# A nanobody against the XVIPCD domain-containing protein of Xanthomonas albilineans

A phenylalanine on a strand of the target, the XVIPCD domain-containing protein of Xanthomonas albilineans, meets every CDR loop of the starting nanobody. All structures and effects on binding described here are computed predictions, not measurements.

Target sequence: HPDHALNQSIRAQVERLHTRNGICPTNKTLDHLTASVALNARESGLARVDQLHFNADKSAILAERKSDGFDFLPRFSSTNIQQAMQTPPEQAYQQMAAETQRQADAQQMIQQQMAQSRQGPSQGR

Starting nanobody: QVKLEESGGGLVQAGGSLRLSCAASGRTSSGVMDGWFRQTPGKERELVAAINKFIPLTHYADSVKGRFTISRDNAKSTVYLQMNSLKPEDTAVYYCAAISGLGEVKYWGPGTQVTVSS

The two are predicted to dock like this:
Amino acid sequence: HPDHALNQSIRAQVERLHTRNGICPTNKTLDHLTASVALNARESGLARVDQLHFNADKSAILAERKSDGFDFLPRFSSTNIQQAMQTPPEQAYQQMAAETQRQADAQQMIQQQMAQSRQGPSQGR
Amino acid sequence: QVKLEESGGGLVQAGGSLRLSCAASGRTSSGVMDGWFRQTPGKERELVAAINKFIPLTHYADSVKGRFTISRDNAKSTVYLQMNSLKPEDTAVYYCAAISGLGEVKYWGPGTQVTVSS
Repeated sequence: HPDHALNQSIRAQVERLHTRNGICPTNKTLDHLTASVALNARESGLARVDQLHFNADKSAILAERKSDGFDFLPRFSSTNIQQAMQTPPEQAYQQMAAETQRQADAQQMIQQQMAQSRQGPSQGR
Repeated sequence: QVKLEESGGGLVQAGGSLRLSCAASGRTSSGVMDGWFRQTPGKERELVAAINKFIPLTHYADSVKGRFTISRDNAKSTVYLQMNSLKPEDTAVYYCAAISGLGEVKYWGPGTQVTVSS
């Protein structure tokens, strides 16, 4: 399942982010933050999360996809920590799975339209 | 809607310095990064520098690394571009930009001309 690998990576990163900052997170904190960070990353179109950051007052976590040869700018999603702790992880994962499906359906429609264009002008209108 | 206004452009001799400012007004929920782009006639706008609004991360085009510094004053909702060791090839219209987490420019400023004479 494509979301499983992303979720595992994010969980490890949430734990490391906390421990690097001298915080010992509970399993509840890890579960809630992982789910909301993963959802927000998917909704922002991040295929991977390269690094997590706290903002200055530790009220939010930013997920960074670093720039590369195809995107000049890094990309970010933001997760409010208080809101994440109030959002059940199962709800966030259900919303993430729905978003993943929407992205897959959109890609399939693009591929079908490209195939129709190659079949001839009358099918392209 | 966010309104961006640049200032600080002008004419400067090669080797000189300028400091550009970009003041933002309006609703502040518009983006994750602020940036500076530049454009010469006949070319596309190119990224010069970007700074994250929430964490201390900056990004620079290779052509300006070590010479330009982007910074932000959160209290004034203002972004700065300090341009040192200016070269004639830095001549361009400089645009301030509000950038989403997806890397999309949400708002552009009107631009300010920087001209570097030899």

Numbering is sequential along each chain and follows no antibody scheme. The phenylalanine, target Phe76, lies against binder Val32, Met33 and Leu57 and shares a backbone hydrogen bond with Gly101. Target His53 and Leu62, also on strands, meet CDR2. A target loop presents Leu73 to binder Leu47 and Ile99, and Pro74 to Met33 and His59.

## CDR3 and its neighbouring loops

Round 1 combines I55F in CDR2 with L102I in CDR3 and underperforms the starting design, the first reference, in silico. Ile55 originally rests against target His53 and Leu62, while Leu102 contacts target Ser44 and makes a backbone hydrogen bond to Arg75. The variant cannot be placed reliably, and neither mutation can be singled out.

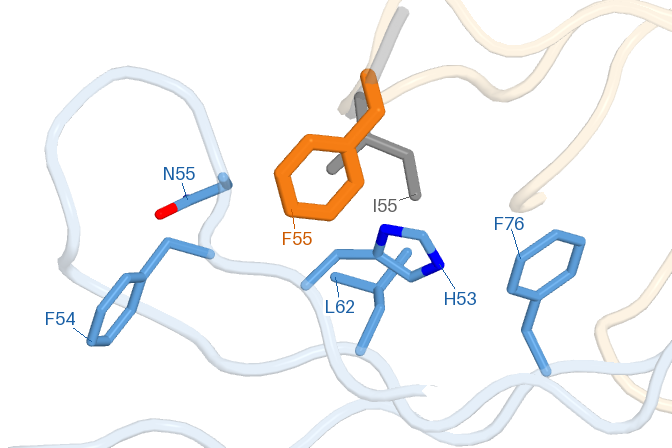
I55F, laid onto the reference pose near target His53, Leu62 and Phe76, with the old side chain gray, the new one orange and target residues blue. The close-ups each come from a single predicted structure, whose polar contacts are dashed; the text goes by what most predictions agree on, which may be fewer bonds.

In round 2, L102N outperforms the reference and replaces it. Asn102 keeps the backbone hydrogen bond to target Arg75 but gives up the packing against Ser44. A small amide may suit these polar surroundings better than leucine, although no new contact explains the gain.

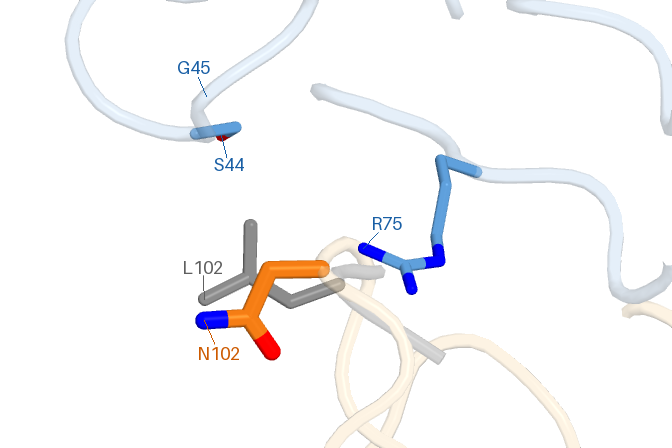
L102N beside target Ser44, Gly45 and Arg75.

Round 3 pairs M33F in CDR1 with G101P in CDR3, and the variant underperforms by a wide margin. In the reference, Met33 lies against target Leu73, Pro74 and Phe76, and Gly101 bonds to the Phe76 backbone. The mutations add bulk and rigidity around the same target residue, but no dependable pose emerges to show the consequences.

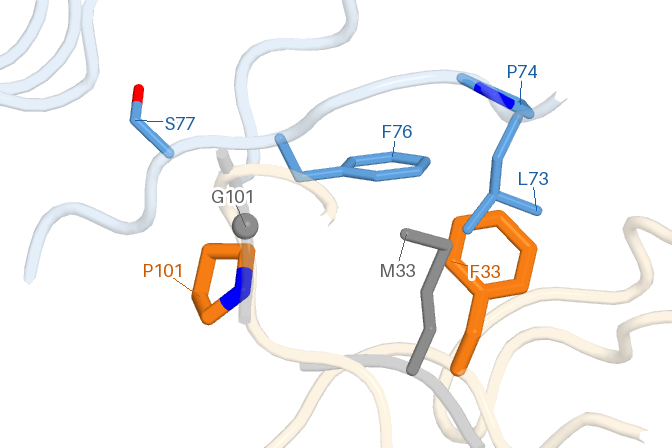
M33F and G101P with target Leu73, Pro74, Phe76 and Ser77.

With N52D in CDR2 and G101A, round 4 also underperforms heavily. Aspartate puts a charge where Asn52 grazes the nonpolar target Leu62 and Phe76, and alanine adds a methyl group where Gly101 meets the target backbone. Either could be costly, but the new contacts are uncertain.

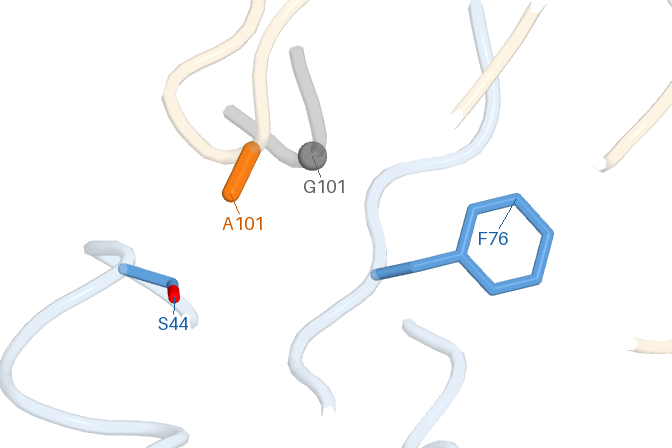
G101A, laid onto the reference pose near target Ser44 and Phe76.

S100N, in round 5, performs about level with the reference and is not kept. Neither serine nor asparagine at this CDR3 position holds a lasting contact with the target, which probably explains the indifference.

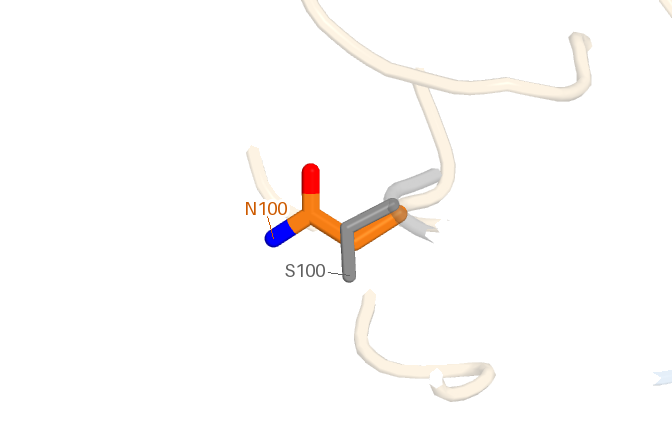
S100N, with no target residue close enough to be drawn.

Round 6 introduces L57P and N102M, which together fall far short of the reference in silico. Leu57 had covered target His53 and Phe76, and Asn102 had bonded to Arg75. Proline may distort CDR2, and methionine removes the polarity gained in round 2, but without a reliable pose both explanations remain conjecture.

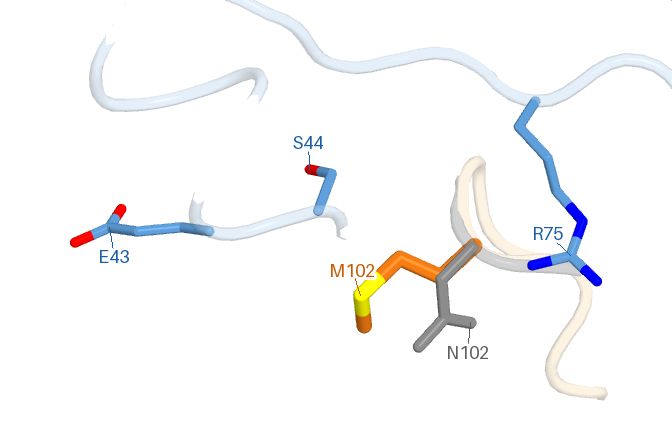
N102M near target Glu43, Ser44 and Arg75.

Round 7 tests G101P alone, and it underperforms. The reference's backbone pairing between Gly101 and target Phe76 gives way to an uncertain placement, suggesting that this arrangement of CDR3 benefits from glycine's flexibility. The loss is smaller than in round 3, so M33F appears to have added to that penalty.

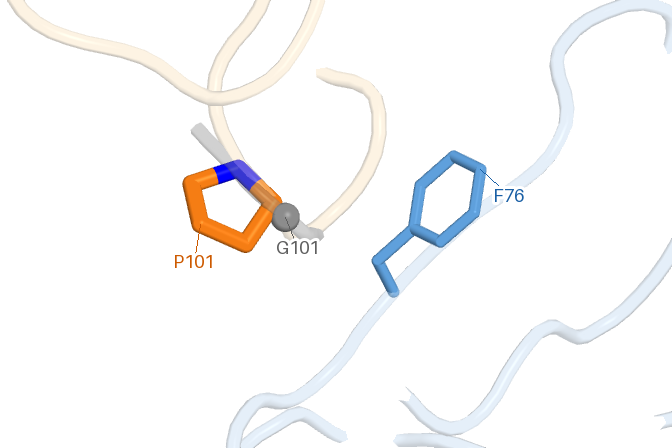
G101P beside target Phe76.

## CDR1, CDR2 and the target's strands

In round 8, V32F in CDR1 and V105P in CDR3 strongly outperform the reference, and both are carried forward. Where Val32 reaches only target Phe76, Phe32 spreads across Leu62, Phe76, Ser77 and Ser78. Position 105 has no stable target contact before or after. Binder His59 moves from target Pro74 to Leu73, and Gly101 loses its backbone bond to Phe76. The aromatic ring's wider coverage of the strands is a plausible source of the gain, though proline may contribute by shaping CDR3.

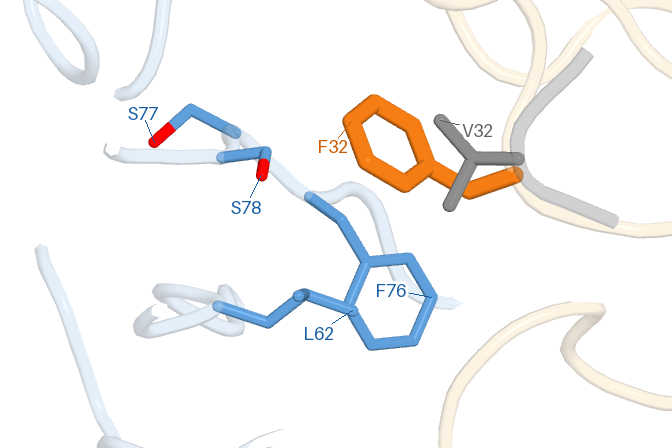
V32F with target Leu62, Phe76, Ser77 and Ser78.

The CDR2 mutations F54D and L57A underperform severely in round 9. Asp54 still meets target Leu62, but offers that hydrophobic side chain a carboxylate in place of an aromatic ring. Ala57 loses leucine's light contacts with target His53, Glu64 and Phe76. The pose shifts, and although Gly101 regains its backbone bond, Phe32 parts from Leu62, Phe76 and Ser77. CDR2 may therefore help to hold CDR1 in position.

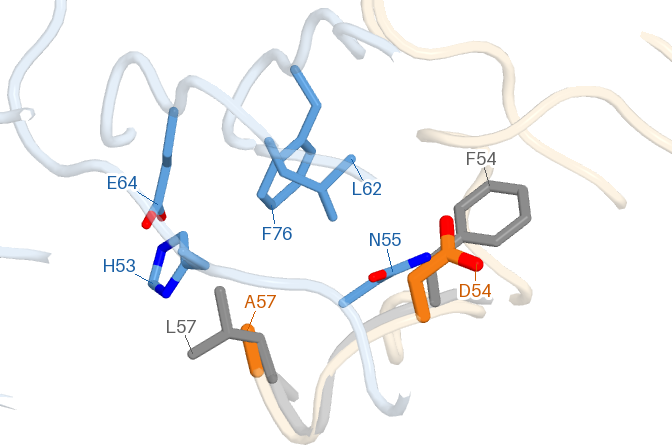
F54D and L57A among target His53, Asn55, Leu62, Glu64 and Phe76.

Round 10, with M33A and L57I, likewise underperforms by a large margin. Alanine removes most of the side chain that rests on target Pro74 and Phe76, while isoleucine moves a branch point near His53 and Glu64. Lost methionine packing is a reasonable suspect, but the mutations are not separated and the variant has no trustworthy pose.

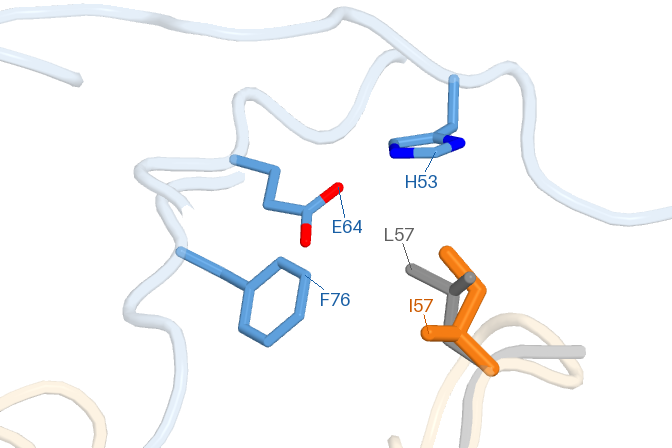
L57I, laid onto the reference pose near target His53, Glu64 and Phe76.

Round 11 combines L57Q with G101P, outperforms in silico and becomes the reference. Gln57 replaces leucine's glancing contacts with a hydrogen bond to target Glu64, whose carboxylate is a natural partner for an amide. Pro101 brushes target Arg75 and Phe76, where glycine only skimmed Arg75, and binder His59 recovers its contact with Pro74. Proline may be acceptable here, unlike in round 7, because the Gly101 backbone pairing was already gone after round 8. How the gain divides between the mutations is unknown.

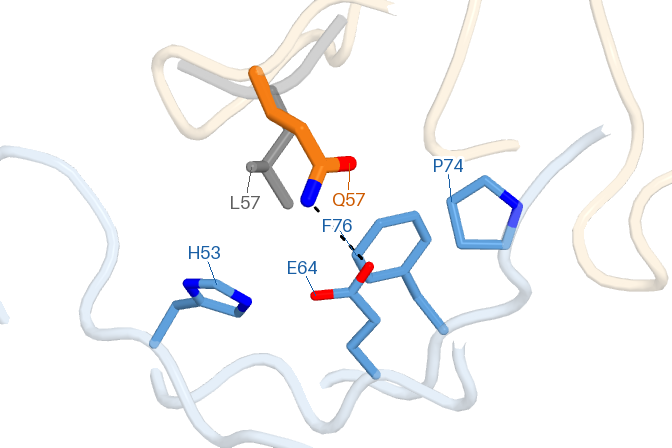
L57Q with target His53, Glu64, Pro74 and Phe76.

## The CDR2 rim and the surroundings of Phe76

N52L and N102D, in round 12, greatly underperform the reference. Leu52 settles against target Phe76, which Asn52 only grazed along with Leu62, and Asp102 retains the backbone bond to Arg75. Pro101 gains packing and a backbone bond with Phe76. However, Phe32 loses target Ser77, and binder Ala50 and His59 both lose Leu73. Closer contact at Phe76 may come at the expense of the target loop.

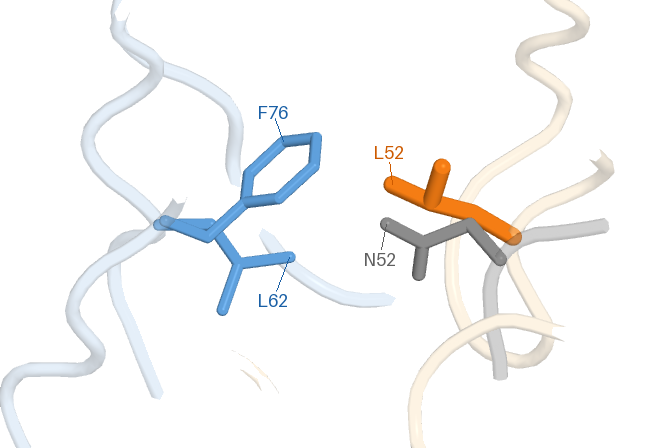
N52L beside target Leu62 and Phe76.

Round 13 makes the single CDR2 mutation K53R, which underperforms. Neither lysine nor arginine engages the target steadily. Elsewhere, Pro101 gains the backbone bond to target Phe76, while Phe32 loses Ser77 and Asn102 loses its bond to Arg75. The effect seems indirect, and the contacts do not show how it arises.

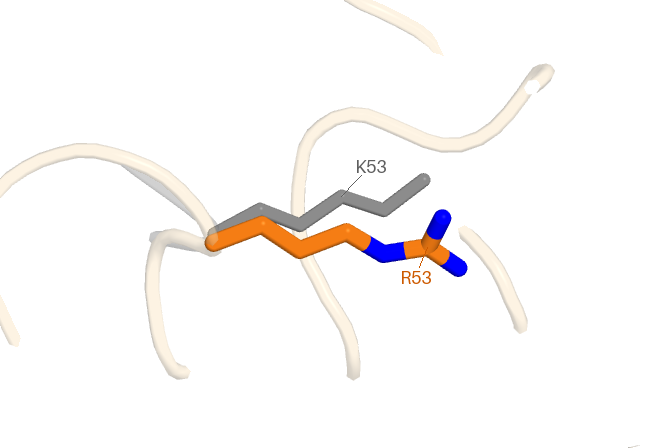
K53R, with no target residue near enough to be shown.

In round 14, N52S alone underperforms by a wide margin. The shorter serine loses asparagine's faint contacts with target Leu62 and Phe76. Binder Ile55 and Pro101 close in on Phe76, the latter with a backbone bond, and Phe32 again loses Ser77. Asn52 thus matters more than its contacts suggest, perhaps because its size and polarity support the shape of CDR2.

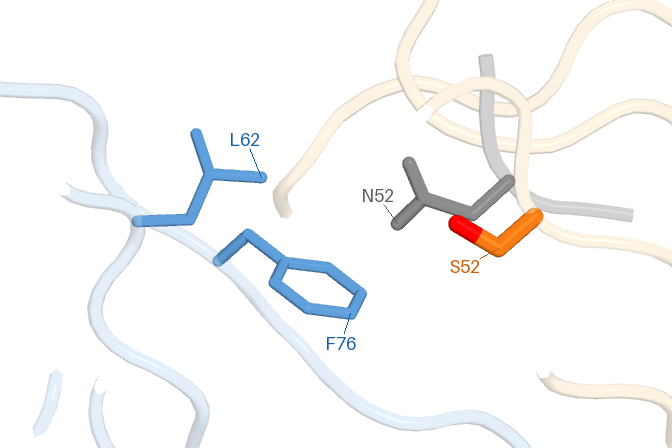
N52S beside target Leu62 and Phe76.

Round 15 joins M33F to K53R, roughly matches the reference in silico and is not adopted. Phe33 keeps methionine's contacts with target Pro74 and Phe76 and adds Leu73, while Arg53 stays clear of the target. Ile55 and Pro101 engage Phe76 as in round 14, but Phe32 loses target Ser77 and Ser78, and binder Phe54 loses Leu62. Since K53R alone underperforms, M33F appears to compensate in this background, in contrast to round 3.

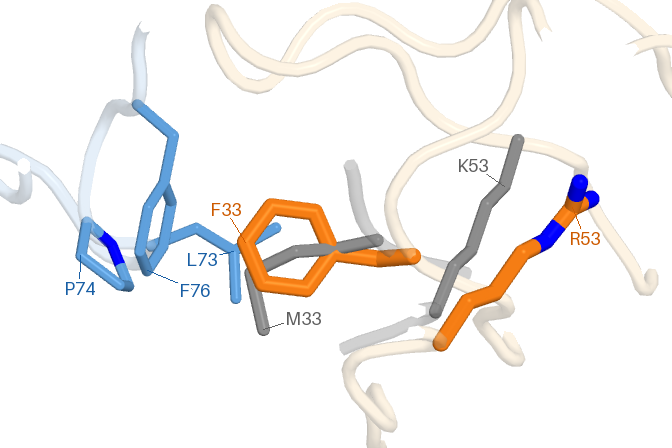
M33F and K53R, with target Leu73, Pro74 and Phe76.

## The interface as a whole

The best design is the reference from round 11, carrying V32F, L57Q, G101P, L102N and V105P. It far outperforms the starting nanobody in silico, and its interface is predicted with confidence.

Final sequence: QVKLEESGGGLVQAGGSLRLSCAASGRTSSGFMDGWFRQTPGKERELVAAINKFIPQTHYADSVKGRFTISRDNAKSTVYLQMNSLKPEDTAVYYCAAISPNGEPKYWGPGTQVTVSS

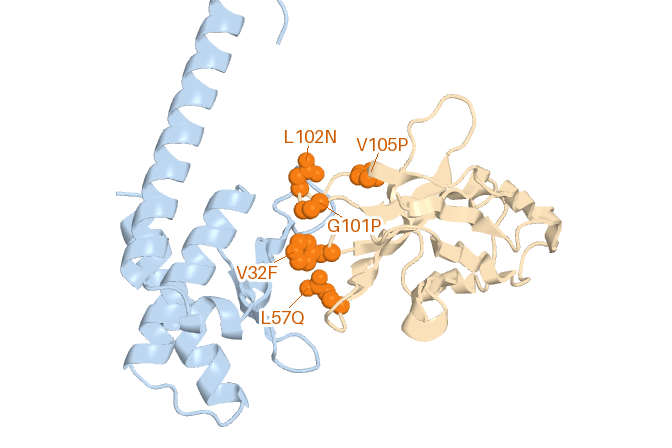
The whole final complex, with the target pale blue, the binder pale orange and side chains that differ from the start as orange spheres.

The predictions favor broad hydrophobic coverage of the target's strands: an aromatic residue at binder position 32 spanning Leu62, Phe76, Ser77 and Ser78, a large nonpolar one at 33 over Pro74 and Phe76, and binder Phe54 and Ile55 against Leu62. Binder Leu47, Ala50, His59 and Ile99 gather around the target's Leu73. At the margins, neutral amides are favored, with Gln57 bonding to target Glu64, Asn102 holding a backbone bond to Arg75, and Asn52 left in place.

The predictions argue against replacing Asn52 or making K53R alone. Alanine at 33, aspartate at 54 or 102, and proline at 57 are also suspect, though each was tested only in a pair. Proline at 101 depends on its context, and extra contact with target Phe76 brings no predicted advantage when packing elsewhere is lost.